Biochemist: The target is an Sm domain-containing protein from the yeast family Saccharomycetaceae, possibly just one domain of it.

Its sequence is: MMENAVCLKLNDFIGCTLYVSLEKERSLQGTLVAIDAQCNLLLDHVYERTIIPTTTGNKKNDRSLGLVSVPKSSIKSIELKKARLNELTRLKQELLNDIV

The starting minibinder is: SLIVKYGKVKLIFKRATRNVEDGILEVIFGNGDTISIDSKFINLFVERLRNGESIDDVADDFVDLIKLFTDSEEDLSYTREAFILFLKYIVNQ

The predicted pose of the binder on its target:
Amino acid sequence: MMENAVCLKLNDFIGCTLYVSLEKERSLQGTLVAIDAQCNLLLDHVYERTIIPTTTGNKKNDRSLGLVSVPKSSIKSIELKKARLNELTRLKQELLNDIV
Amino acid sequence: SLIVKYGKVKLIFKRATRNVEDGILEVIFGNGDTISIDSKFINLFVERLRNGESIDDVADDFVDLIKLFTDSEEDLSYTREAFILFLKYIVNQ
């Protein structure tokens, strides 16, 4: 049974733009610079979005943060654009083939 | 892979085979916990050293980032010294 079953791990996303959902109404977009064994993240070029309820509806509050540490405990989800995910899968497959 | 050790801390620099600009520096602490860091981010520290900044100042700033991942003073001290050795190697090759 041949398995080049390509399985992406969080370390594979280093250098990629991530979209991280946090506690209610906050999300981050940034480049993954560092990650530890507990999945705590360091992101750079971070933009934060906060949705704030108001009497007239939801207000989106965006701000630019530089380098941001994101504890794993605060992360609800991590997403990437589909095209980037496909590219990473292809690159990892090429790397594994080069080991032959 | 380039491996640098100081005390109980080990730094391992790994490159992707097909893309030399895509690499990872792993910091492995005495308890086996690891941090994986984008080599492009590490290269910023290397360039500061090449531009004439003191190696101690560069290493101190690196350790400040590592403090985000560990409270261990022993691991931080070993990491600082290991990173200095790493920088000396990279600059002198």
């Amino acid at each position: 049974m041949m398995e080049n079953a390509v399985c992406l791990k969080l370390n594979d996303f280093i250098g990629c733009t991530l979209y991280v959902s946090l506690e209610k109404e906050r999300s981050l977009q940034g480049t993954l610079v560092a990650i530890d064994a507990q999945c705590n993240l360091l992101l750079d070029h971070v933009y934060e979005r906060t949705i704030i309820p108001t009497t007239t509806g939801n207000k989106k509050n965006d701000r630019s943060l530089g380098l941001v540490s994101v504890p794993k405990s605060s992360i609800k989800s991590i997403e990437l654009k589909k095209a980037r995910l496909n590219e990473l899968t292809r690159l990892k497959q090429e790397l594994l083939n080069d080991i032959v | 892979s380039l491996i640098v050790k100081y005390g109980k801390v080990k730094l391992i620099f790994k490159r992707a085979t097909r893309n030399v600009e895509d690499g990872i520096l792993e910091v492995i602490f005495g308890n086996g916990d690891t941090i994986s860091i984008d080599s492009k981010f590490i290269n910023l520290f290397v360039e500061r050293l090449r531009n004439g900044e003191s190696i101690d100042d560069v290493a101190d700033d690196f350790v400040d980032l590592i403090k985000l991942f560990t409270d261990s003073e022993e691991d931080l001290s070993y990491t600082r010294e290991a990173f200095i050795l790493f920088l000396k190697y990279i600059v002198n090759q």

Where do they meet?

Structural biologist: The binder's fourth strand pairs with the target's backbone from Val33 to Ala37. Around it lie target Asn11, Ile14, Leu42 and Leu67, and a target helix carrying Asp98 meets a binder loop. All structures and binding outcomes here are computed predictions, not measurements.

Biochemist: Suppose the first trial puts Thr34Val/Ile35Asn into the binder. What happens to binding?

Structural biologist: It is predicted to weaken. On the fourth strand, binder Thr34 makes a backbone hydrogen bond with target Ala37, while binder Ile35 grazes target Ala34, Ile35 and Asp36. The variant has no reliable pose, and neither change can be blamed alone.

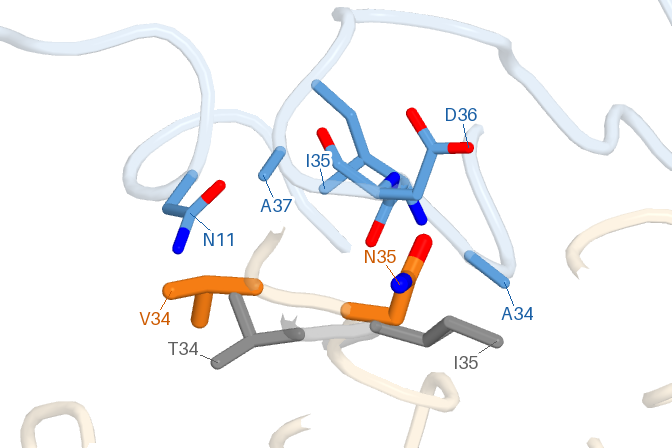
Thr34Val/Ile35Asn on the earlier pose near target Ala34 to Ala37, with old side chains gray, new ones orange and target residues blue. In every panel, a dashed line is a polar contact in that particular model; some don't hold up in repeat predictions, and the text doesn't count them.

Biochemist: How does Ile24Gly/Asp33Met stack up against the working design, still the starting sequence?

Structural biologist: Behind it in predicted binding. Binder Ile24, on the third strand, rests against target Ile14, and binder Asp33 brushes target Gln38. Glycine would remove that packing and might loosen the strand, though the variant's placement is uncertain.

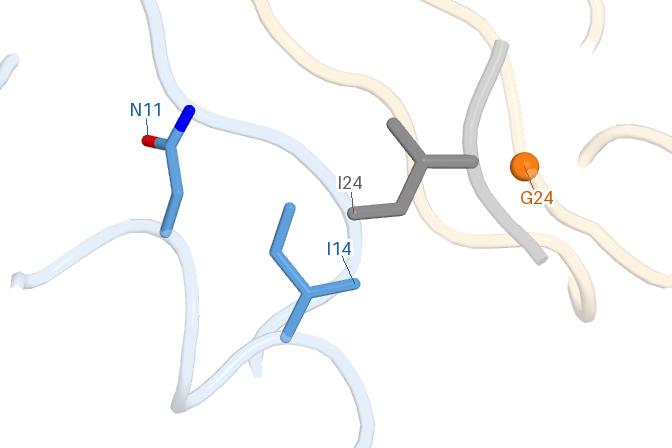
Ile24Gly on the earlier pose, beside target Asn11 and Ile14.

Biochemist: What is your verdict on Ile35Thr?

Structural biologist: Unfavourable; predicted binding falls, with no dependable pose. Threonine keeps isoleucine's strand-friendly branching but is smaller and polar, so hydrophobic bulk may matter here despite the light target contact.

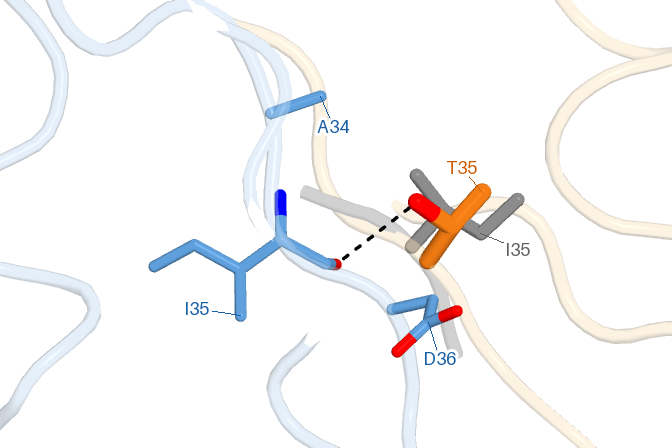
Ile35Thr beside target Ala34, Ile35 and Asp36.

Biochemist: Does Phe41Arg/Leu65Val reduce affinity?

Structural biologist: Yes, predicted affinity drops. Phe41, in the binder's first helix, lies against target Val33 and Leu67; Leu65, in its second, skims target Leu42 and Leu67. No clear pose emerges, but charged arginine plausibly suits this greasy patch poorly.

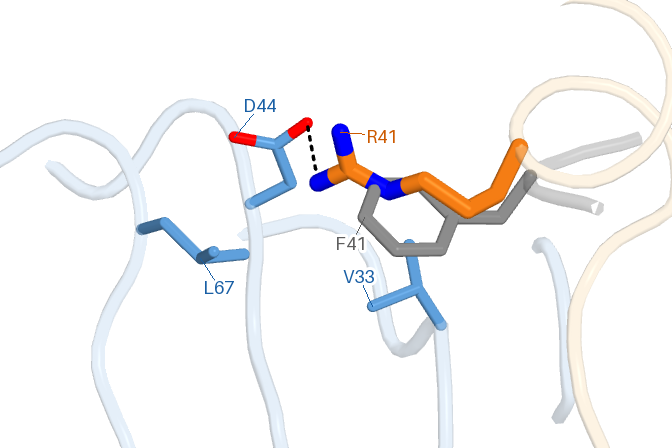
Phe41Arg near target Val33, Asp44 and Leu67.

Biochemist: Is Ile35Tyr worth pursuing?

Structural biologist: No, it is expected to bind worse, and it cannot be placed reliably along the target strand. With both a larger ring and a smaller polar group losing, I infer that this position prefers isoleucine's size and shape.

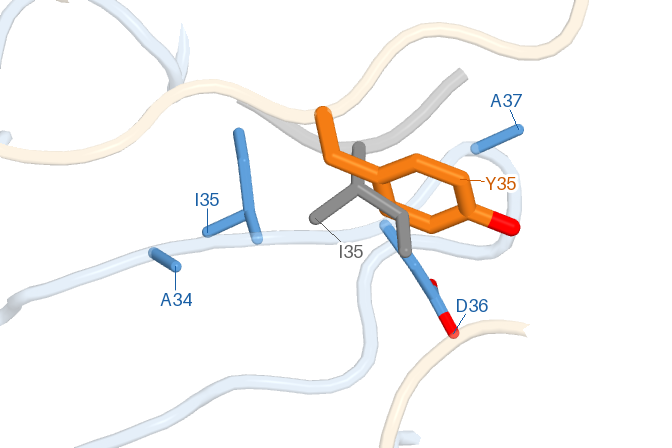
Ile35Tyr alongside target Ala34 to Ala37.

Biochemist: Does Ile24Met favour binding or disfavour it?

Structural biologist: The prediction disfavours it. Methionine is hydrophobic but unbranched and flexible, so it may brace the strand against target Ile14 less well. Without a trustworthy pose, that remains an inference.

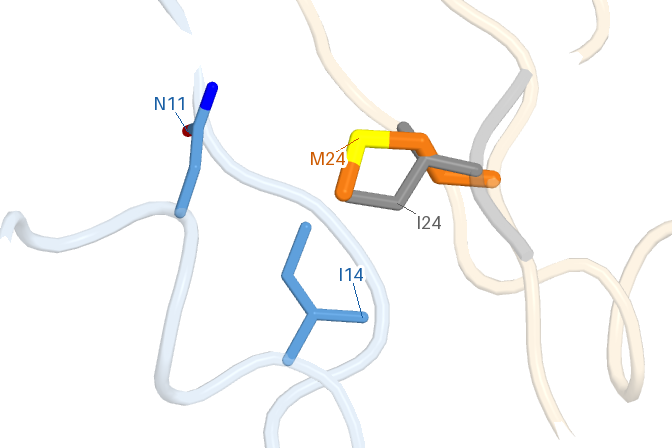
Ile24Met beside target Asn11 and Ile14.

Biochemist: What would Phe41Trp/Phe69Leu do to binding?

Structural biologist: Weaken it, by prediction. Binder Phe69, in the second helix, sits against target Ala34, Asp36 and Asn40. Leucine might underfill that site, or tryptophan might crowd target Val33 and Leu67; the unresolved pose cannot distinguish these.

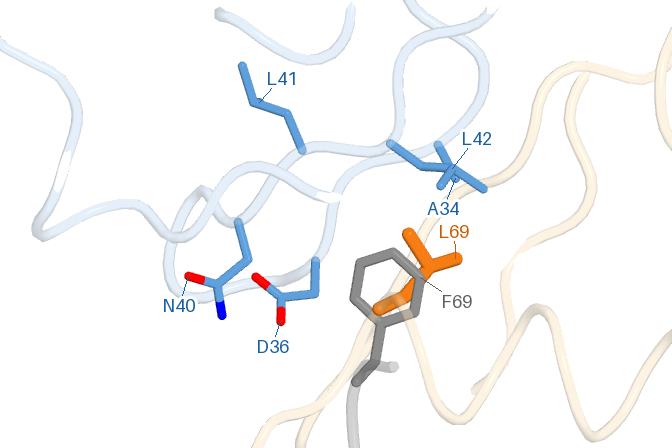
Phe69Leu on the earlier pose, near target Ala34, Asp36 and Asn40.

Biochemist: How does Ser36His compare with the working design?

Structural biologist: It trails in modelled binding. Binder Ser36 hydrogen-bonds to target Asn11 and pairs its backbone with target Ile35. The variant finds no convincing pose, perhaps because a bulkier side chain cannot fit where the strands meet.

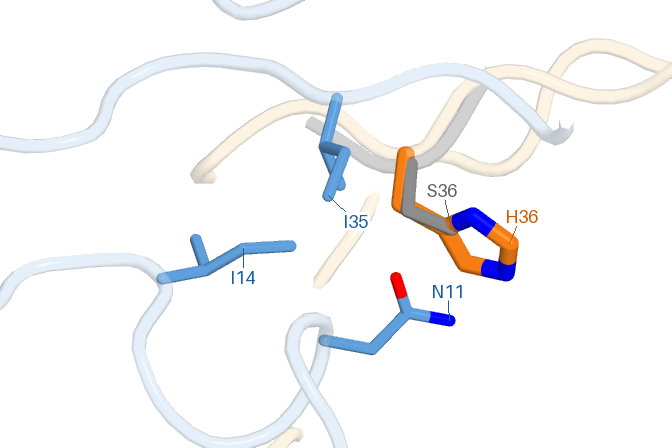
Ser36His near target Asn11, Ile14 and Ile35.

Biochemist: And the verdict on Arg18Ser/Phe41Val?

Structural biologist: Unfavourable; computed binding goes down. Binder Arg18 reaches from a loop to form a salt bridge with target Asp98. Serine lacks that charge, and valine offers target Val33 and Leu67 less surface. Either could matter, and the new contacts are uncertain.

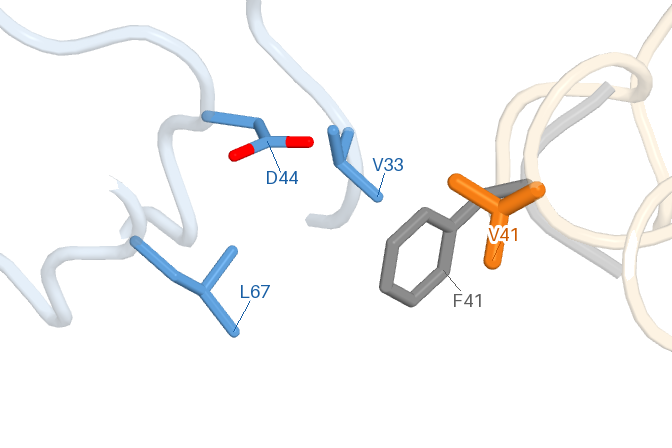
Phe41Val near target Val33, Asp44 and Leu67.

Biochemist: Does Arg18Tyr/Asp38Phe lower affinity?

Structural biologist: Yes, expected affinity decreases. Binder Asp38, on the fourth strand, touches target Ile14 and Val33 and bonds to the latter's backbone. A ring may be awkward there, but tyrosine also forfeits the salt bridge, and no firm pose settles the cause.

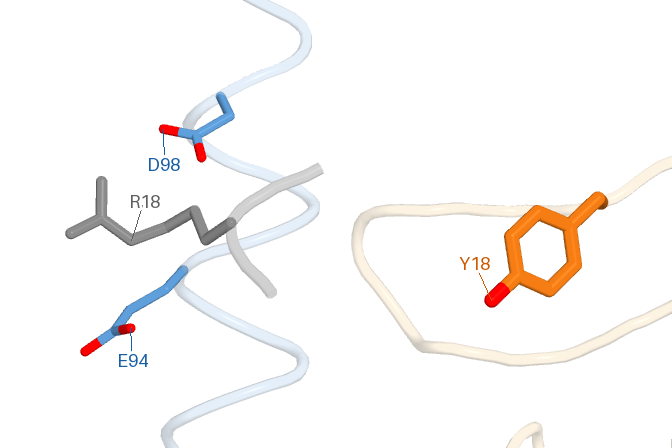
Arg18Tyr on the earlier pose, near target Glu94 and Asp98.

Biochemist: Is Tyr89Glu worth taking forward?

Structural biologist: Yes, it is predicted to bind far better and becomes the working design. Neither residue at this position in the binder's third helix keeps contact with the target. Elsewhere, binder Phe69 gains packing against target Leu42. The effect may be indirect; the contacts do not explain its size.

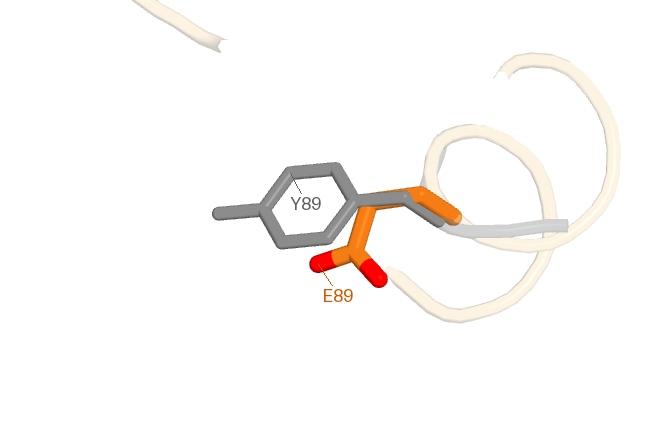
Tyr89Glu, with no target residue close enough to draw.

Biochemist: Does adding Ser36Leu/Phe41Ala help binding or hurt it?

Structural biologist: It hurts greatly in the prediction, leaving no credible pose. Leucine's side chain cannot hydrogen-bond to target Asn11, and alanine removes the ring covering target Val33 and Leu67. Both losses may contribute.

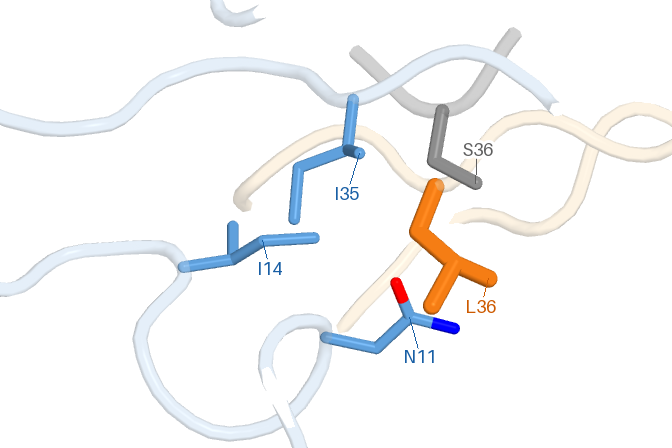
Ser36Leu near target Asn11, Ile14 and Ile35.

Biochemist: Suppose Asp33Ile/Ile35Val goes in. What follows?

Structural biologist: Predicted binding weakens sharply. Binder position 33 loses its faint touch on target Gln38, and valine still grazes target Ile35 and Asp36 but no longer Ala34. Binder Phe69 also leaves target Leu42, suggesting that small strand changes can disturb packing farther away.

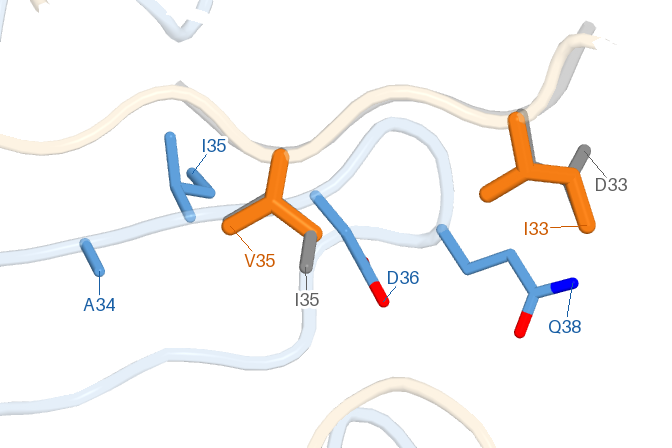
Asp33Ile/Ile35Val beside target Ala34, Ile35, Asp36 and Gln38.

Biochemist: Where does Asp38Leu/Leu65Val stand against the working design?

Structural biologist: Ahead in predicted binding, so both changes join Tyr89Glu. Binder Leu38 keeps the backbone bond to target Val33 and the packing against Ile14 and Val33, and adds Gly15. Binder Leu65 packs against target Leu42 before the change, whereas valine only brushes it. Meanwhile binder Phe41 gains target Leu42, and binder Asn19 gains target Leu95. Leucine plausibly suits the hydrophobic surroundings of position 38 better than aspartate, though neither change is tested alone.

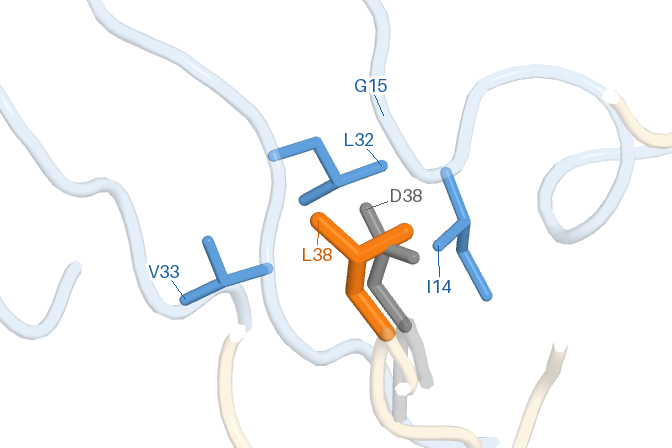
Asp38Leu among target Ile14, Gly15, Leu32 and Val33.

Biochemist: How would you judge Ile35Val/Phe41Ile?

Structural biologist: Very unfavourable; modelled binding falls steeply, and the placement is unreliable. Binder Phe41 now spans target Val33, Leu42 and Leu67, which isoleucine may not manage. Shortening binder Ile35 could also cost something, as valine there appears in another large loss.

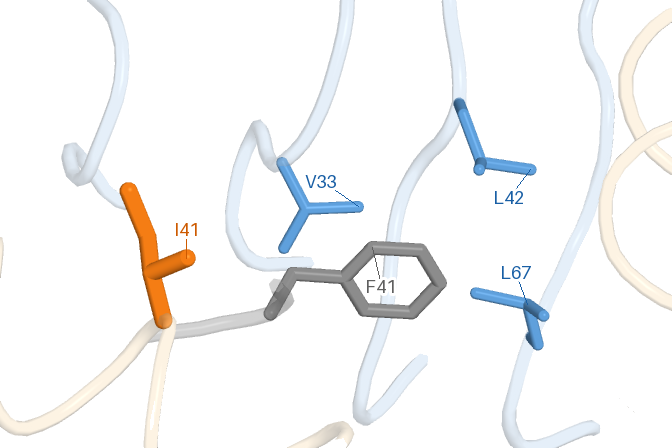
Phe41Ile on the earlier pose, near target Val33, Leu42 and Leu67.

Biochemist: Does Leu38Tyr/Phe69Tyr reduce affinity?

Structural biologist: Yes, computed affinity decreases. Binder Tyr38 keeps leucine's contacts. Binder Tyr69 retains target Asp36 and Asn40 and hydrogen-bonds to the backbone of target Leu41, but gives up target Ala34, Ile35 and Leu42. Although binder Ile35 settles against target Ala34 and Asp36, binder Asn19 leaves target Leu95 and binder Leu68 leaves target Ser69. The new contacts apparently do not repay the lost packing.

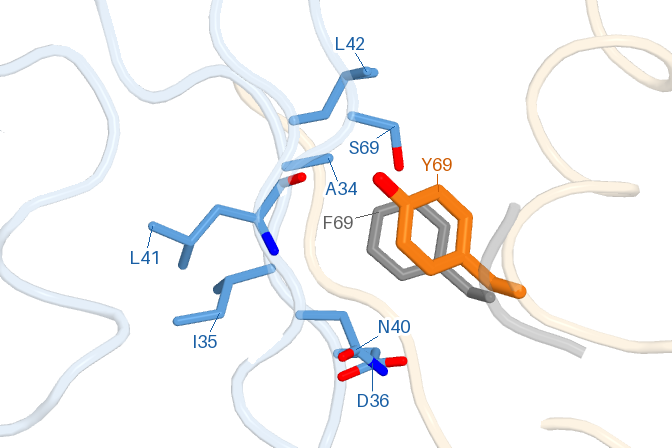
Phe69Tyr near target Ala34, Asp36, Asn40, Leu41 and Leu42.

Biochemist: Is Glu26Gln/Thr34Ile worth pursuing?

Structural biologist: No, it is predicted to bind much worse, with no settled pose. Binder Glu26, on the third strand, has no lasting target contact, and binder Thr34 only skims target Ile35, Asp36 and Ala37 in this working design. Those contacts do not explain the loss.

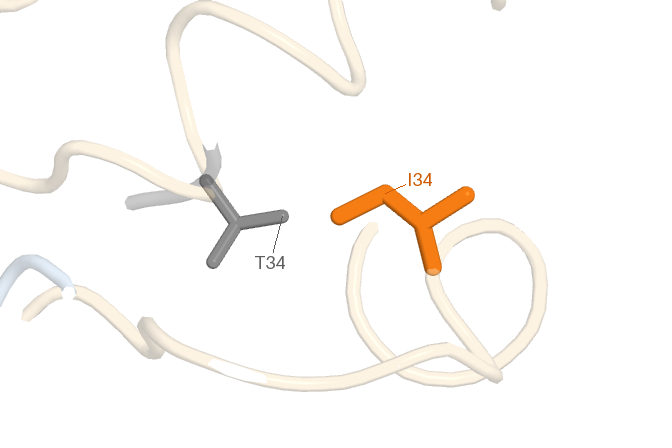
Thr34Ile on the earlier pose, with no target residue close enough to draw.

Biochemist: Does Glu21Leu/Ile37Lys favour binding or disfavour it?

Structural biologist: It strongly disfavours predicted binding. Glu21, in a binder loop, lightly touches target Arg84, and Ile37, on the pairing strand, rests against target Ala34. The variant cannot be placed with confidence, but losing a complementary charge or burying lysine could each be costly.

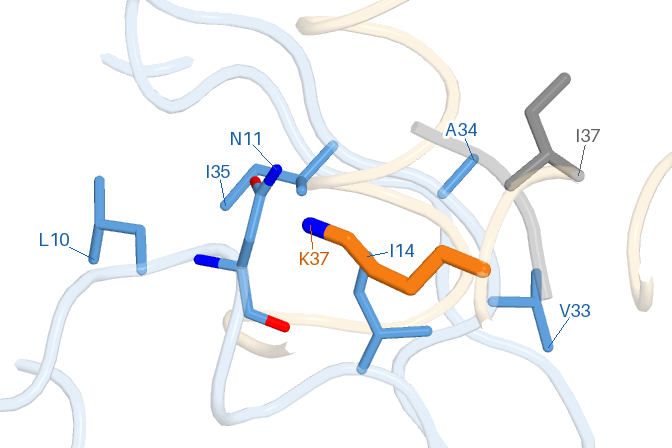
Ile37Lys on the earlier pose, near target Val33, Ala34 and Ile35.

Biochemist: What would happen with Asn19Tyr/Ser77Arg?

Structural biologist: Binding is predicted to improve, and both changes are kept. In the binder's loop, Asn19 lies against target Leu91 and Leu95; tyrosine instead covers target Glu94, Leu95 and Asp98 and hydrogen-bonds to Asp98. Its ring and hydroxyl seem suited to this partly greasy, partly acidic helix. Binder position 77, in the third helix, has no persistent target contact either way, though an indirect contribution remains possible.

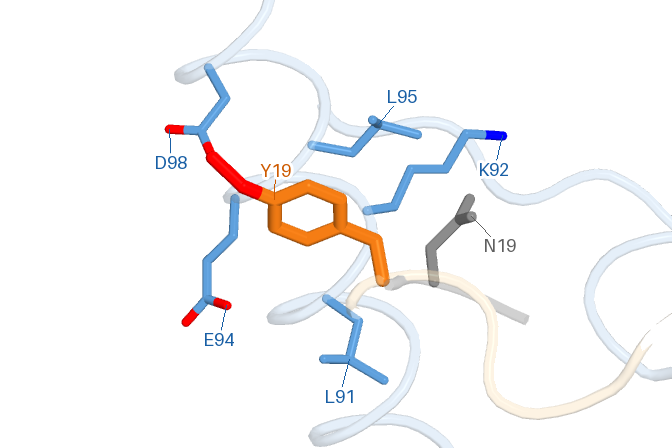
Asn19Tyr beside target Leu91, Glu94, Leu95 and Asp98.

Biochemist: Which design is best overall?

Structural biologist: The one carrying Asn19Tyr/Asp38Leu/Leu65Val/Ser77Arg/Tyr89Glu. Its interface is modelled with confidence, and it is predicted to bind far better than the start.

Its sequence is: SLIVKYGKVKLIFKRATRYVEDGILEVIFGNGDTISILSKFINLFVERLRNGESIDDVADDFVDVIKLFTDSEEDLRYTREAFILFLKEIVNQ

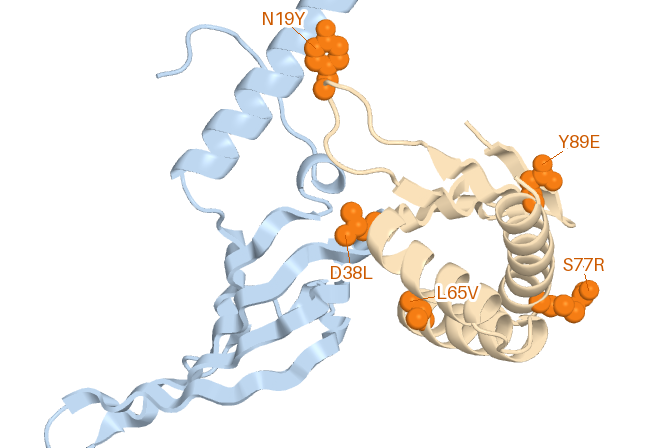
The final complex, with the target pale blue, the binder pale orange and side chains that differ from the start as orange spheres.

Biochemist: So what does this target want from a binder?

Structural biologist: The predictions favour a paired strand, with binder Thr34, Ser36 and Leu38 making backbone bonds to target Ala37, Ile35 and Val33 respectively. Along it, they prefer small, polar serine at 36 for target Asn11, isoleucines at 35 and 37, and leucine at 38. Hydrophobic packing surrounds the strand: binder Ile24 on target Ile14, binder Phe41 across target Val33, Leu42 and Leu67, binder Leu68 on target Ser69, and binder Phe69 over target Ala34 to Asp36 and Asn40.

Toward the target's helical side, the favoured design offers Arg18 and Tyr19 to target Asp98, and Glu21 forms a salt bridge with target Arg84, albeit near the like charge of target Glu87. Away from the interface, glutamate is strongly preferred to tyrosine at binder position 89.

The predictions argue against bulk at binder position 36 and against reshaping Ile24 or Ile35. They also discourage replacing Phe41 or Phe69, removing the charge at 18 or adding one at 37, though that evidence comes only from paired changes.